Student: The target is the archaeal UPF0310 protein ENG66_05495: MDYWLCVTNQDNWRVVVSRGIWGVSERFRRSIELVKPGDKLVFYLVQEKHEGELVPSRVVGVMSVVSEPFVDKRKIFKPAGSAGEEIFPYRVRVKKELIPKGWVEFKPLVDKLKFIKNKQYWTGALRRAMVKIPKEDYELLVQELKKVS

The starting design is a 93-residue minibinder: QKEYFTKEDWEALEDEMEELIDEMYEQGPNNEQALILGEELDKVLDKVAKVRAYLEEHPNKKSKKYKKQLKKLHKLIKRYIQIKYEYYLSQAQ

Co-folded model of the target and the binder:
Amino acid sequence: MDYWLCVTNQDNWRVVVSRGIWGVSERFRRSIELVKPGDKLVFYLVQEKHEGELVPSRVVGVMSVVSEPFVDKRKIFKPAGSAGEEIFPYRVRVKKELIPKGWVEFKPLVDKLKFIKNKQYWTGALRRAMVKIPKEDYELLVQELKKVS
Amino acid sequence: QKEYFTKEDWEALEDEMEELIDEMYEQGPNNEQALILGEELDKVLDKVAKVRAYLEEHPNKKSKKYKKQLKKLHKLIKRYIQIKYEYYLSQAQ
């Protein structure tokens, strides 16, 4: 069983939750091809501006993988910014494991997370759509998510 | 004699680009030039991966679109080489 941190935005998180599908671009195809049924995906959302208010980078939930990886070119995700025509065709099916009512601000956890090597520039560790994380980091993130349920 | 990429060549190129991006971001706030180059290289790699996928799935090398994608690939590789060179210059200071 492996644990992954998945990086997306609010709009595409809504798609993940409503459709039960996570997807990545060609660059991360080899990463998602390592994903197996039973793996856990923790979802991180980038900092965004919503109606003039800054919403910080945050952890929003955990999904369980329930399928093998597959290719699907149907447009269900919303391209972010300059991504334009990205459809994220390399996908897995997921089910809800932990979706709290709140969210956990990410920055305060950085010093405790082992997968983040550069604590001064921690955003660098979050430039990939998917990154495998140690079980210890997964457990920390789950504990924090339970506090905002 | 002609330039072509095997699957192993593509994986080596893209892995090298990923590793260099990781190295650039590890510079942190101490080297702003490395961070700028890392952000640009992120975008280059996204495009390289898409061009590779297109070329692998569409073997008609005579088509206009295939030739356009191949020209795009050459341009992306030149940009990568430029970014790598600028990065190494920034490390020599």
């Amino acid at each position: 069983m492996d644990y992954w941190l998945c990086v997306t935005n609010q709009d595409n998180w809504r798609v993940v939750v409503s459709r039960g599908i996570w997807g990545v671009s060609e660059r991360f195809r080899r990463s998602i091809e390592l994903v197996k049924p039973g793996d856990k995906l923790v979802f991180y959302l980038v900092q965004e501006k919503h109606e003039g208010e800054l919403v910080p980078s945050r952890v929003v939930g955990v999904m369980s993988v329930v399928s093998e990886p597959f290719v699907d070119k149907r447009k269900i995700f919303k391209p972010a910014g300059s991504a334009g025509e990205e459809i994220f065709p390399y996908r897995v099916r997921v089910k809800k494991e932990l979706i709290p009512k709140g969210w956990v601000e990410f920055k305060p956890l950085v010093d405790k997370l082992k997968f983040i090597k550069n604590k001064q520039y921690w955003t660098g560790a979050l430039r990939r759509a998917m990154v495998k994380i140690p079980k210890e980091d997964y457990e920390l993130l789950v504990q924090e998510l339970k506090k905002v349920s | 004699q002609k330039e072509y990429f095997t699957k192993e060549d593509w994986e080596a190129l893209e892995d090298e680009m990923e590793e260099l991006i990781d190295e650039m971001y590890e510079q942190g706030p101490n080297n702003e030039q490395a961070l700028i180059l890392g952000e640009e290289l992120d975008k280059v790699l996204d495009k390289v991966a898409k061009v590779r996928a297109y070329l692998e799935e569409h073997p008609n090398k005579k088509s206009k679109k295939y030739k356009k994608q191949l020209k795009k690939l050459h341009k992306l590789i030149k940009r990568y080489i430029q970014i790598k060179y600028e990065y190494y210059l920034s490390q020599a200071q």

How does it sit?

Tutor: All structures and outcomes here are a model's predictions, plausible but untested by experiment. The binder lays two acidic helices against an arginine-rich surface. On helix 1, Asp15 pairs with target Arg30, Glu18 with target Arg27 and Arg128, and Tyr25 rests against target Tyr121, Gly124 and Arg127. From helix 2, Asp42, Leu45 and Asp46 gather around target Arg27, while Glu57 reaches target Lys73.

Student: What does p.Ile21Glu do in helix 1?

Tutor: It ranks lower than the start, which remains the baseline. Isoleucine only grazes target Arg27, whereas glutamate forms salt bridges with Arg27 and Arg128. But binder Glu18 loses its bridge to Arg27, and binder Lys50 its bridge to target Glu86. The new acid may compete with an existing partner.

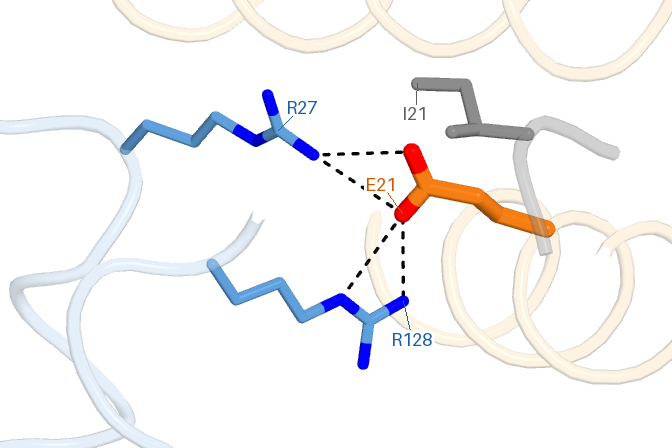
The change p.Ile21Glu, old side chain gray and new orange, with target Arg27 and Arg128 in blue. The close-ups each come from a single predicted structure, whose polar contacts are dashed; a bond that most other predictions lack is treated as absent in the text.

Student: And p.Leu45Phe, in helix 2?

Tutor: This is expected to reduce affinity. Both side chains lie against target Arg27, so the contacts leave the drop unexplained.

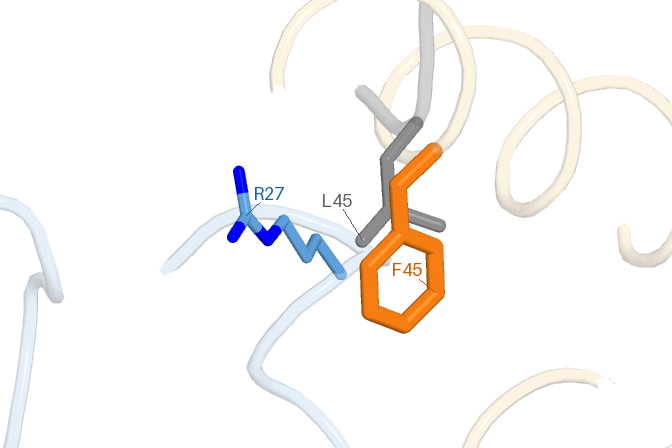
The change p.Leu45Phe beside target Arg27.

Student: How about p.Glu18Tyr?

Tutor: By the model, that design is far less likely to bind. Glutamate bridges target Arg27 and Arg128; with tyrosine, the binder has no reliable placement. A neutral ring presumably cannot replace the charge between those arginines.

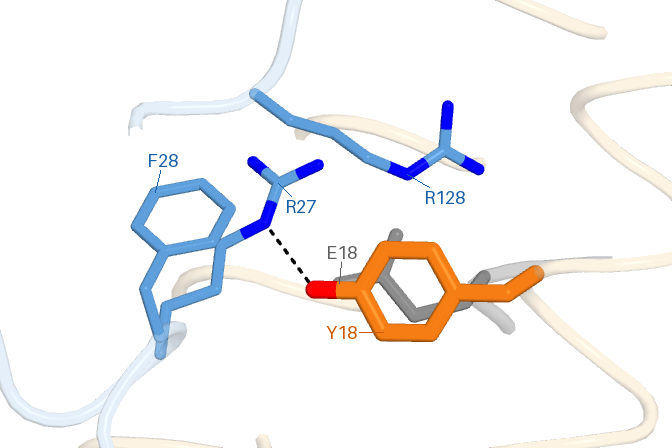
The change p.Glu18Tyr with target Arg27, Phe28 and Arg128.

Student: What if p.Glu11Gly, p.Asp42Glu, p.Asp46Leu and p.Lys50Ala come together?

Tutor: The design ranks far lower. Binder Glu42 bridges target Arg27 and Arg127, but lacks aspartate's backbone hydrogen bond with Arg27. Leu46 gives up the salt bridge to Arg27, Ala50 loses the one to target Glu86, and Gly11 keeps little contact with target Arg30. No single change can be blamed.

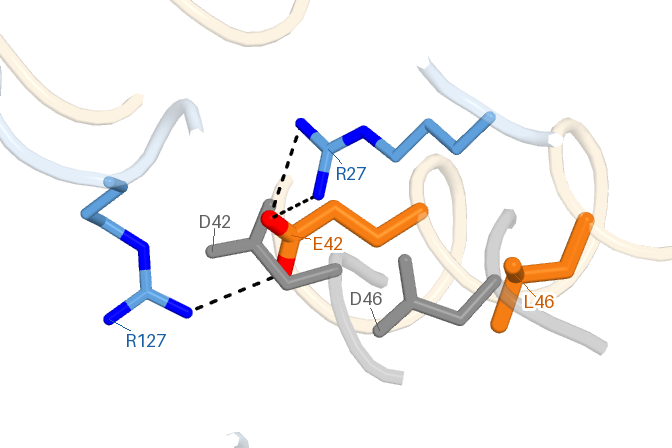
The changes p.Asp42Glu and p.Asp46Leu with target Arg27 and Arg127.

Student: What about p.Asp22Gly, in helix 1?

Tutor: Its rank is essentially unchanged, and the baseline stays. The salt bridge to target Arg128 disappears, so it seems dispensable, perhaps because binder Glu18 still pairs with that arginine.

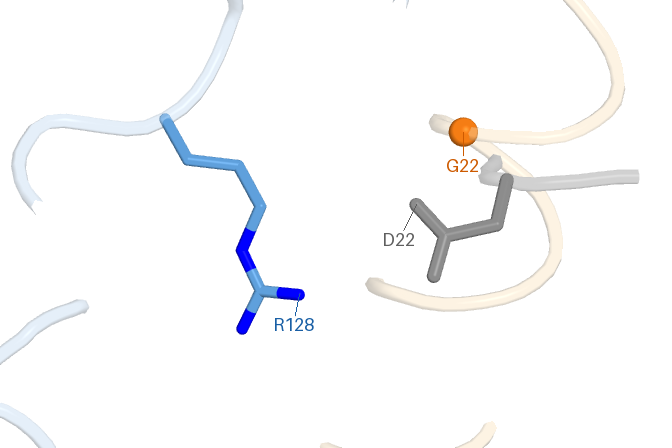
The change p.Asp22Gly beside target Arg128.

Student: Suppose a design combines p.Glu14Asn, p.Tyr25Trp, p.Asp42Glu and p.Leu45Gln?

Tutor: Predicted binding is much weaker, with no dependable arrangement of the complex. In the baseline, Glu14 skims target Arg30, Tyr25 hydrogen-bonds to target Arg127, and Asp42 and Leu45 hold target Arg27. Disturbing several of these may be too much, but their effects cannot be separated.

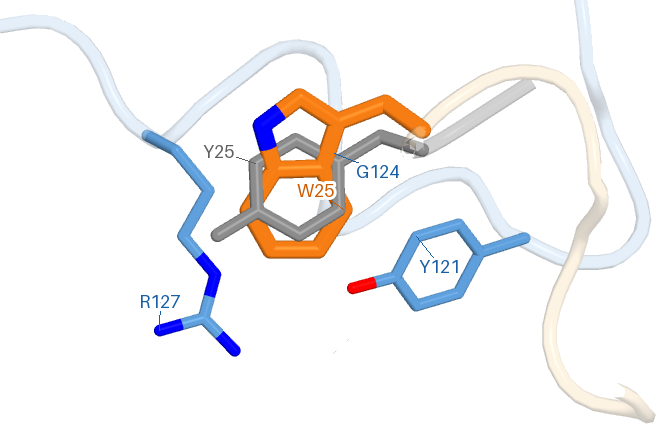
The change p.Tyr25Trp with target Tyr121, Gly124 and Arg127.

Student: And p.Asp42Trp alone?

Tutor: It ranks far lower, and the model cannot place the binder with confidence. Aspartate holds target Arg27 through a salt bridge and a backbone hydrogen bond; a bulky, uncharged indole probably suits neither the space nor the charge.

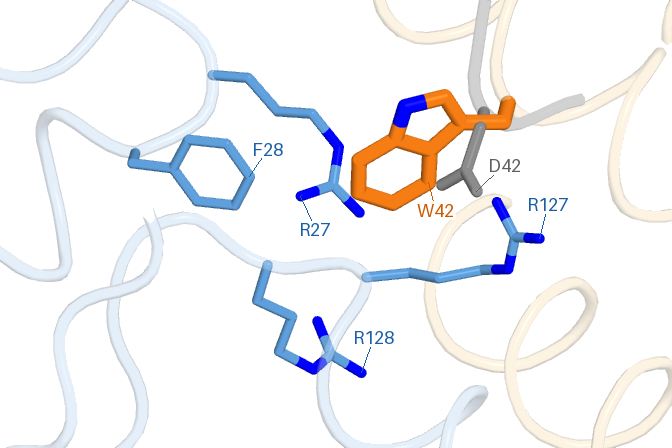
The change p.Asp42Trp with target Arg27, Phe28, Arg127 and Arg128.

Student: What happens with p.Pro29Gly, in the loop after helix 1?

Tutor: This design ranks higher and becomes the baseline. Proline brushes target Tyr121, and glycine touches Gln120 and Tyr121 just as lightly. Such contacts explain little, though a more flexible loop might settle more easily.

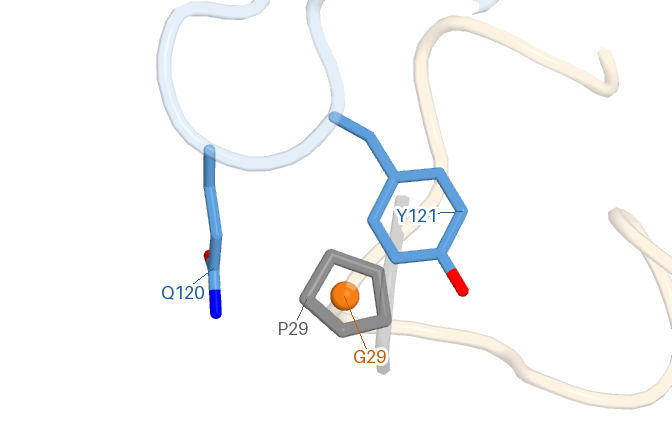
The change p.Pro29Gly near target Gln120 and Tyr121.

Student: From there, what does p.Leu45Trp do?

Tutor: It is expected to reduce affinity sharply. Tryptophan still leans on target Arg27, but contacts shift elsewhere: binder Arg52 stops packing against target Glu26, and binder Glu56 comes near that like charge. New salt bridges to target Arg29 and Arg30 do not compensate. Together with phenylalanine, this suggests that aromatic bulk fits poorly here.

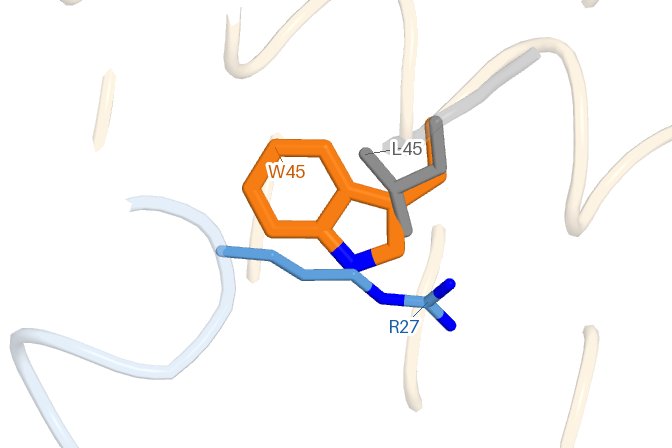
The change p.Leu45Trp beside target Arg27.

Student: And p.Ile81Tyr, in helix 3?

Tutor: The design is predicted to bind more tightly, so Tyr81 joins Gly29 in the baseline. Neither isoleucine nor tyrosine keeps contact with the target, so the interface offers no explanation.

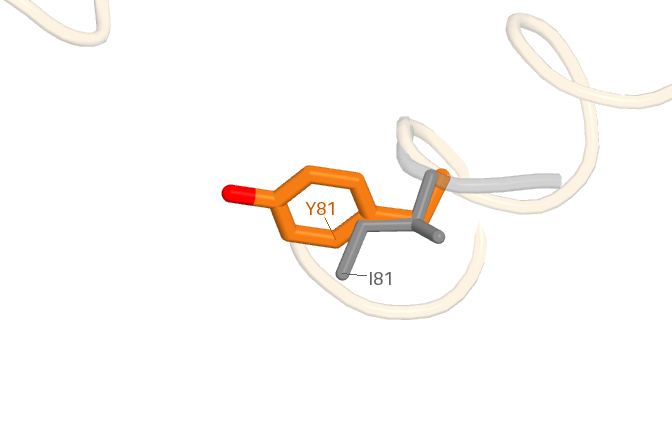
The change p.Ile81Tyr, with no target residue near enough to draw.

Student: How does p.Glu26Asp fare in helix 1?

Tutor: It ranks about level and is not kept. Either acid makes a backbone hydrogen bond with target Asn118, which may explain why side-chain length matters little.

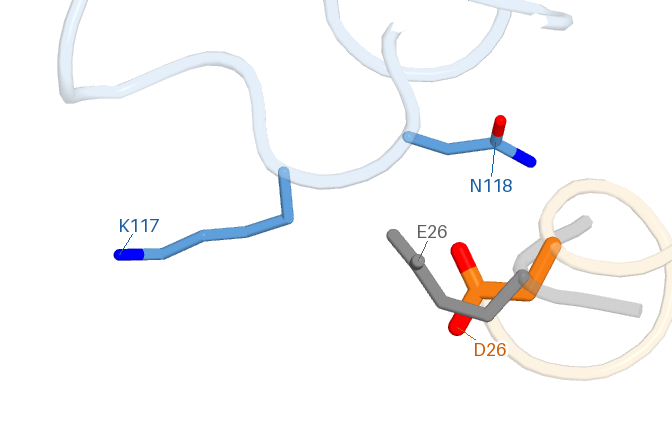
The change p.Glu26Asp near target Lys117 and Asn118.

Student: What about p.Glu18Ser?

Tutor: A large loss of affinity is expected. Serine hydrogen-bonds to target Arg128, but the salt bridges to Arg27 and Arg128 are gone. Since small and large neutral replacements both fare badly, the charge appears to be what counts.

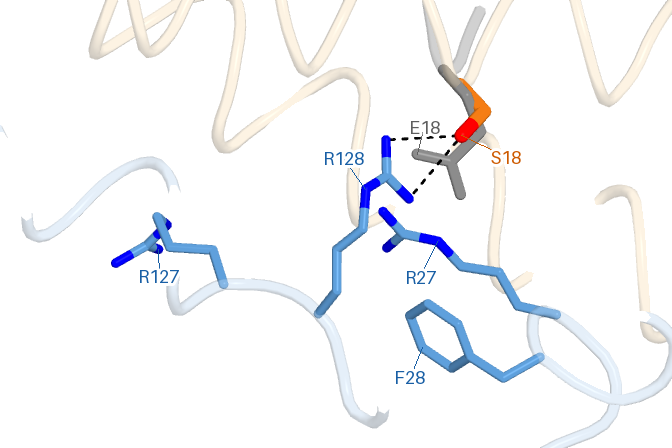
The change p.Glu18Ser with target Arg27, Phe28, Arg127 and Arg128.

Student: What if p.Glu11Asp, p.Glu26Asp, p.Tyr85Ala and p.Gln91Met are combined?

Tutor: That design is more likely to bind, by the model, and all four changes enter the baseline. Binder Asp11 keeps the packing against target Arg30 and adds a salt bridge, and binder Glu14 now bridges Arg30 too. Binder Lys50 replaces Arg52 as the partner of target Glu26. Positions 85 and 91, in helix 3, make no lasting target contact before or after. The pairing around Arg30 may help, but no change can take sole credit, and p.Glu26Asp alone is neutral.

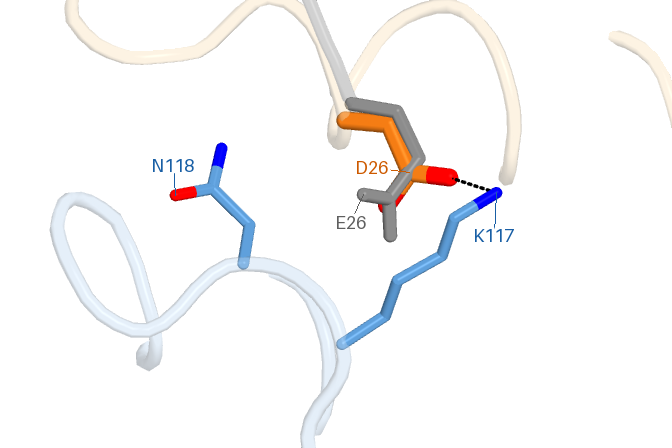
The change p.Glu26Asp in the combined design, near target Lys117 and Asn118.

Student: And p.Asp46Ala, in helix 2?

Tutor: It ranks far below the baseline. Alanine touches target Arg27 but cannot keep the salt bridge, and binder Asp42 loses its backbone hydrogen bond there. Packing seems a poor substitute for charge at this arginine.

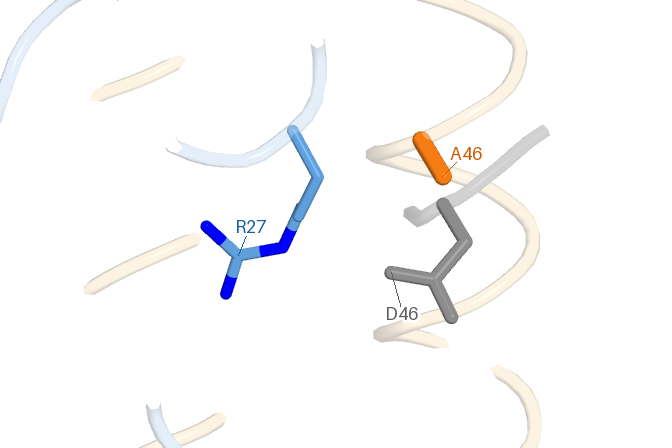
The change p.Asp46Ala beside target Arg27.

Student: Further along that helix, what does p.Arg52Ala do?

Tutor: The design is predicted to bind much more weakly. Arginine sits near the like charges of target Arg29 and Arg30, so removing it might look helpful. Yet alanine makes no stable contact, and binder Glu14 loses its bridge to Arg30, while binder Gly28 loses a backbone hydrogen bond to target Asn118. The arginine may help position the binder, though its own contacts do not show how.

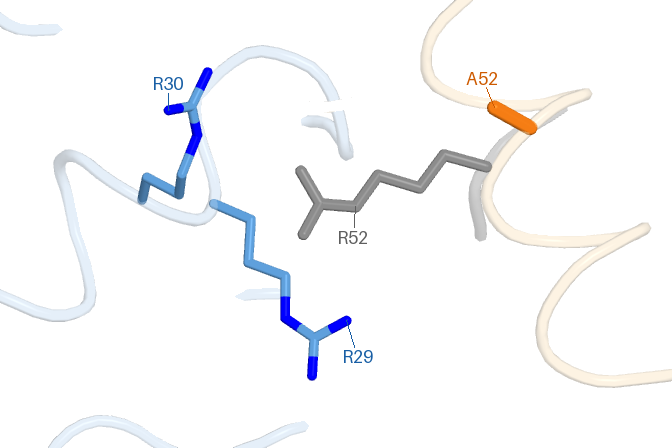
The change p.Arg52Ala with target Arg29 and Arg30.

Student: What about its neighbour, with p.Ala53Arg?

Tutor: Binding becomes far less likely, by the model. Both residues rest against target Glu26, but arginine brings positive charge near target Lys73, and binder Lys50 loses its bridges to target Glu26 and Glu86. Repulsion and crowding are plausible causes.

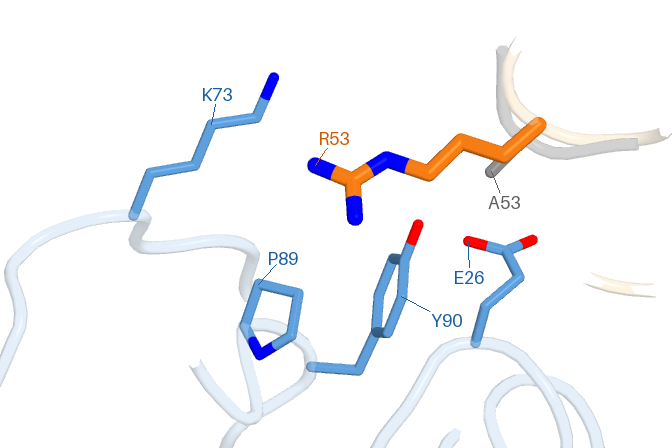
The change p.Ala53Arg with target Glu26, Lys73, Pro89 and Tyr90.

Student: And p.Glu57Lys, also in helix 2?

Tutor: It ranks much lower. The salt bridge to target Lys73 gives way to neighbouring positive charges, which probably repel, and binder Lys50 lets go of target Glu26.

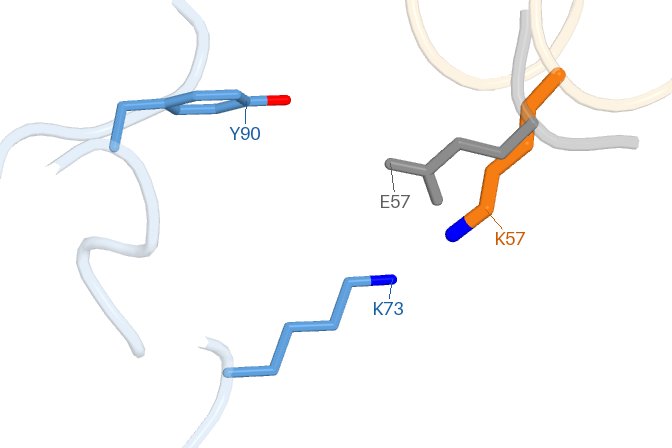
The change p.Glu57Lys with target Lys73 and Tyr90.

Student: Which design is best overall?

Tutor: The one carrying p.Glu11Asp, p.Glu26Asp, p.Pro29Gly, p.Ile81Tyr, p.Tyr85Ala and p.Gln91Met. It ranks far higher than the start, and its interface is predicted with confidence: QKEYFTKEDWDALEDEMEELIDEMYDQGGNNEQALILGEELDKVLDKVAKVRAYLEEHPNKKSKKYKKQLKKLHKLIKRYYQIKAEYYLSMAQ

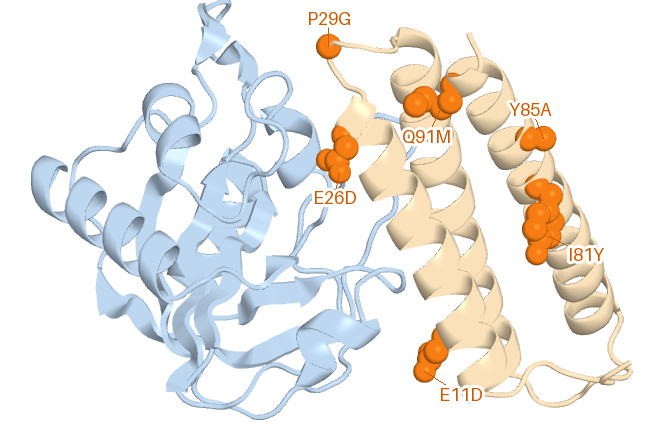
The final complex, with the target pale blue, the binder pale orange and side chains differing from the start as orange spheres.

Student: So what does this target want from a binder?

Tutor: The predictions favor well-placed acids: binder Glu18, Asp42 and Asp46 around target Arg27, with Glu18 also reaching Arg128, and Glu57 facing target Lys73. The best design also sets acids at 11, 14 and 15 against target Arg30, and Tyr25 against target Arg127, though their individual worth is unresolved. On helix 2, the model prefers leucine to aromatics at 45, arginine to alanine at 52, and small alanine to arginine at 53. It also favors Gly29 and Tyr81, for less evident reasons. It disfavors neutral replacements at 18, 42 or 46, an extra acid at 21, and positive charge near target Lys73.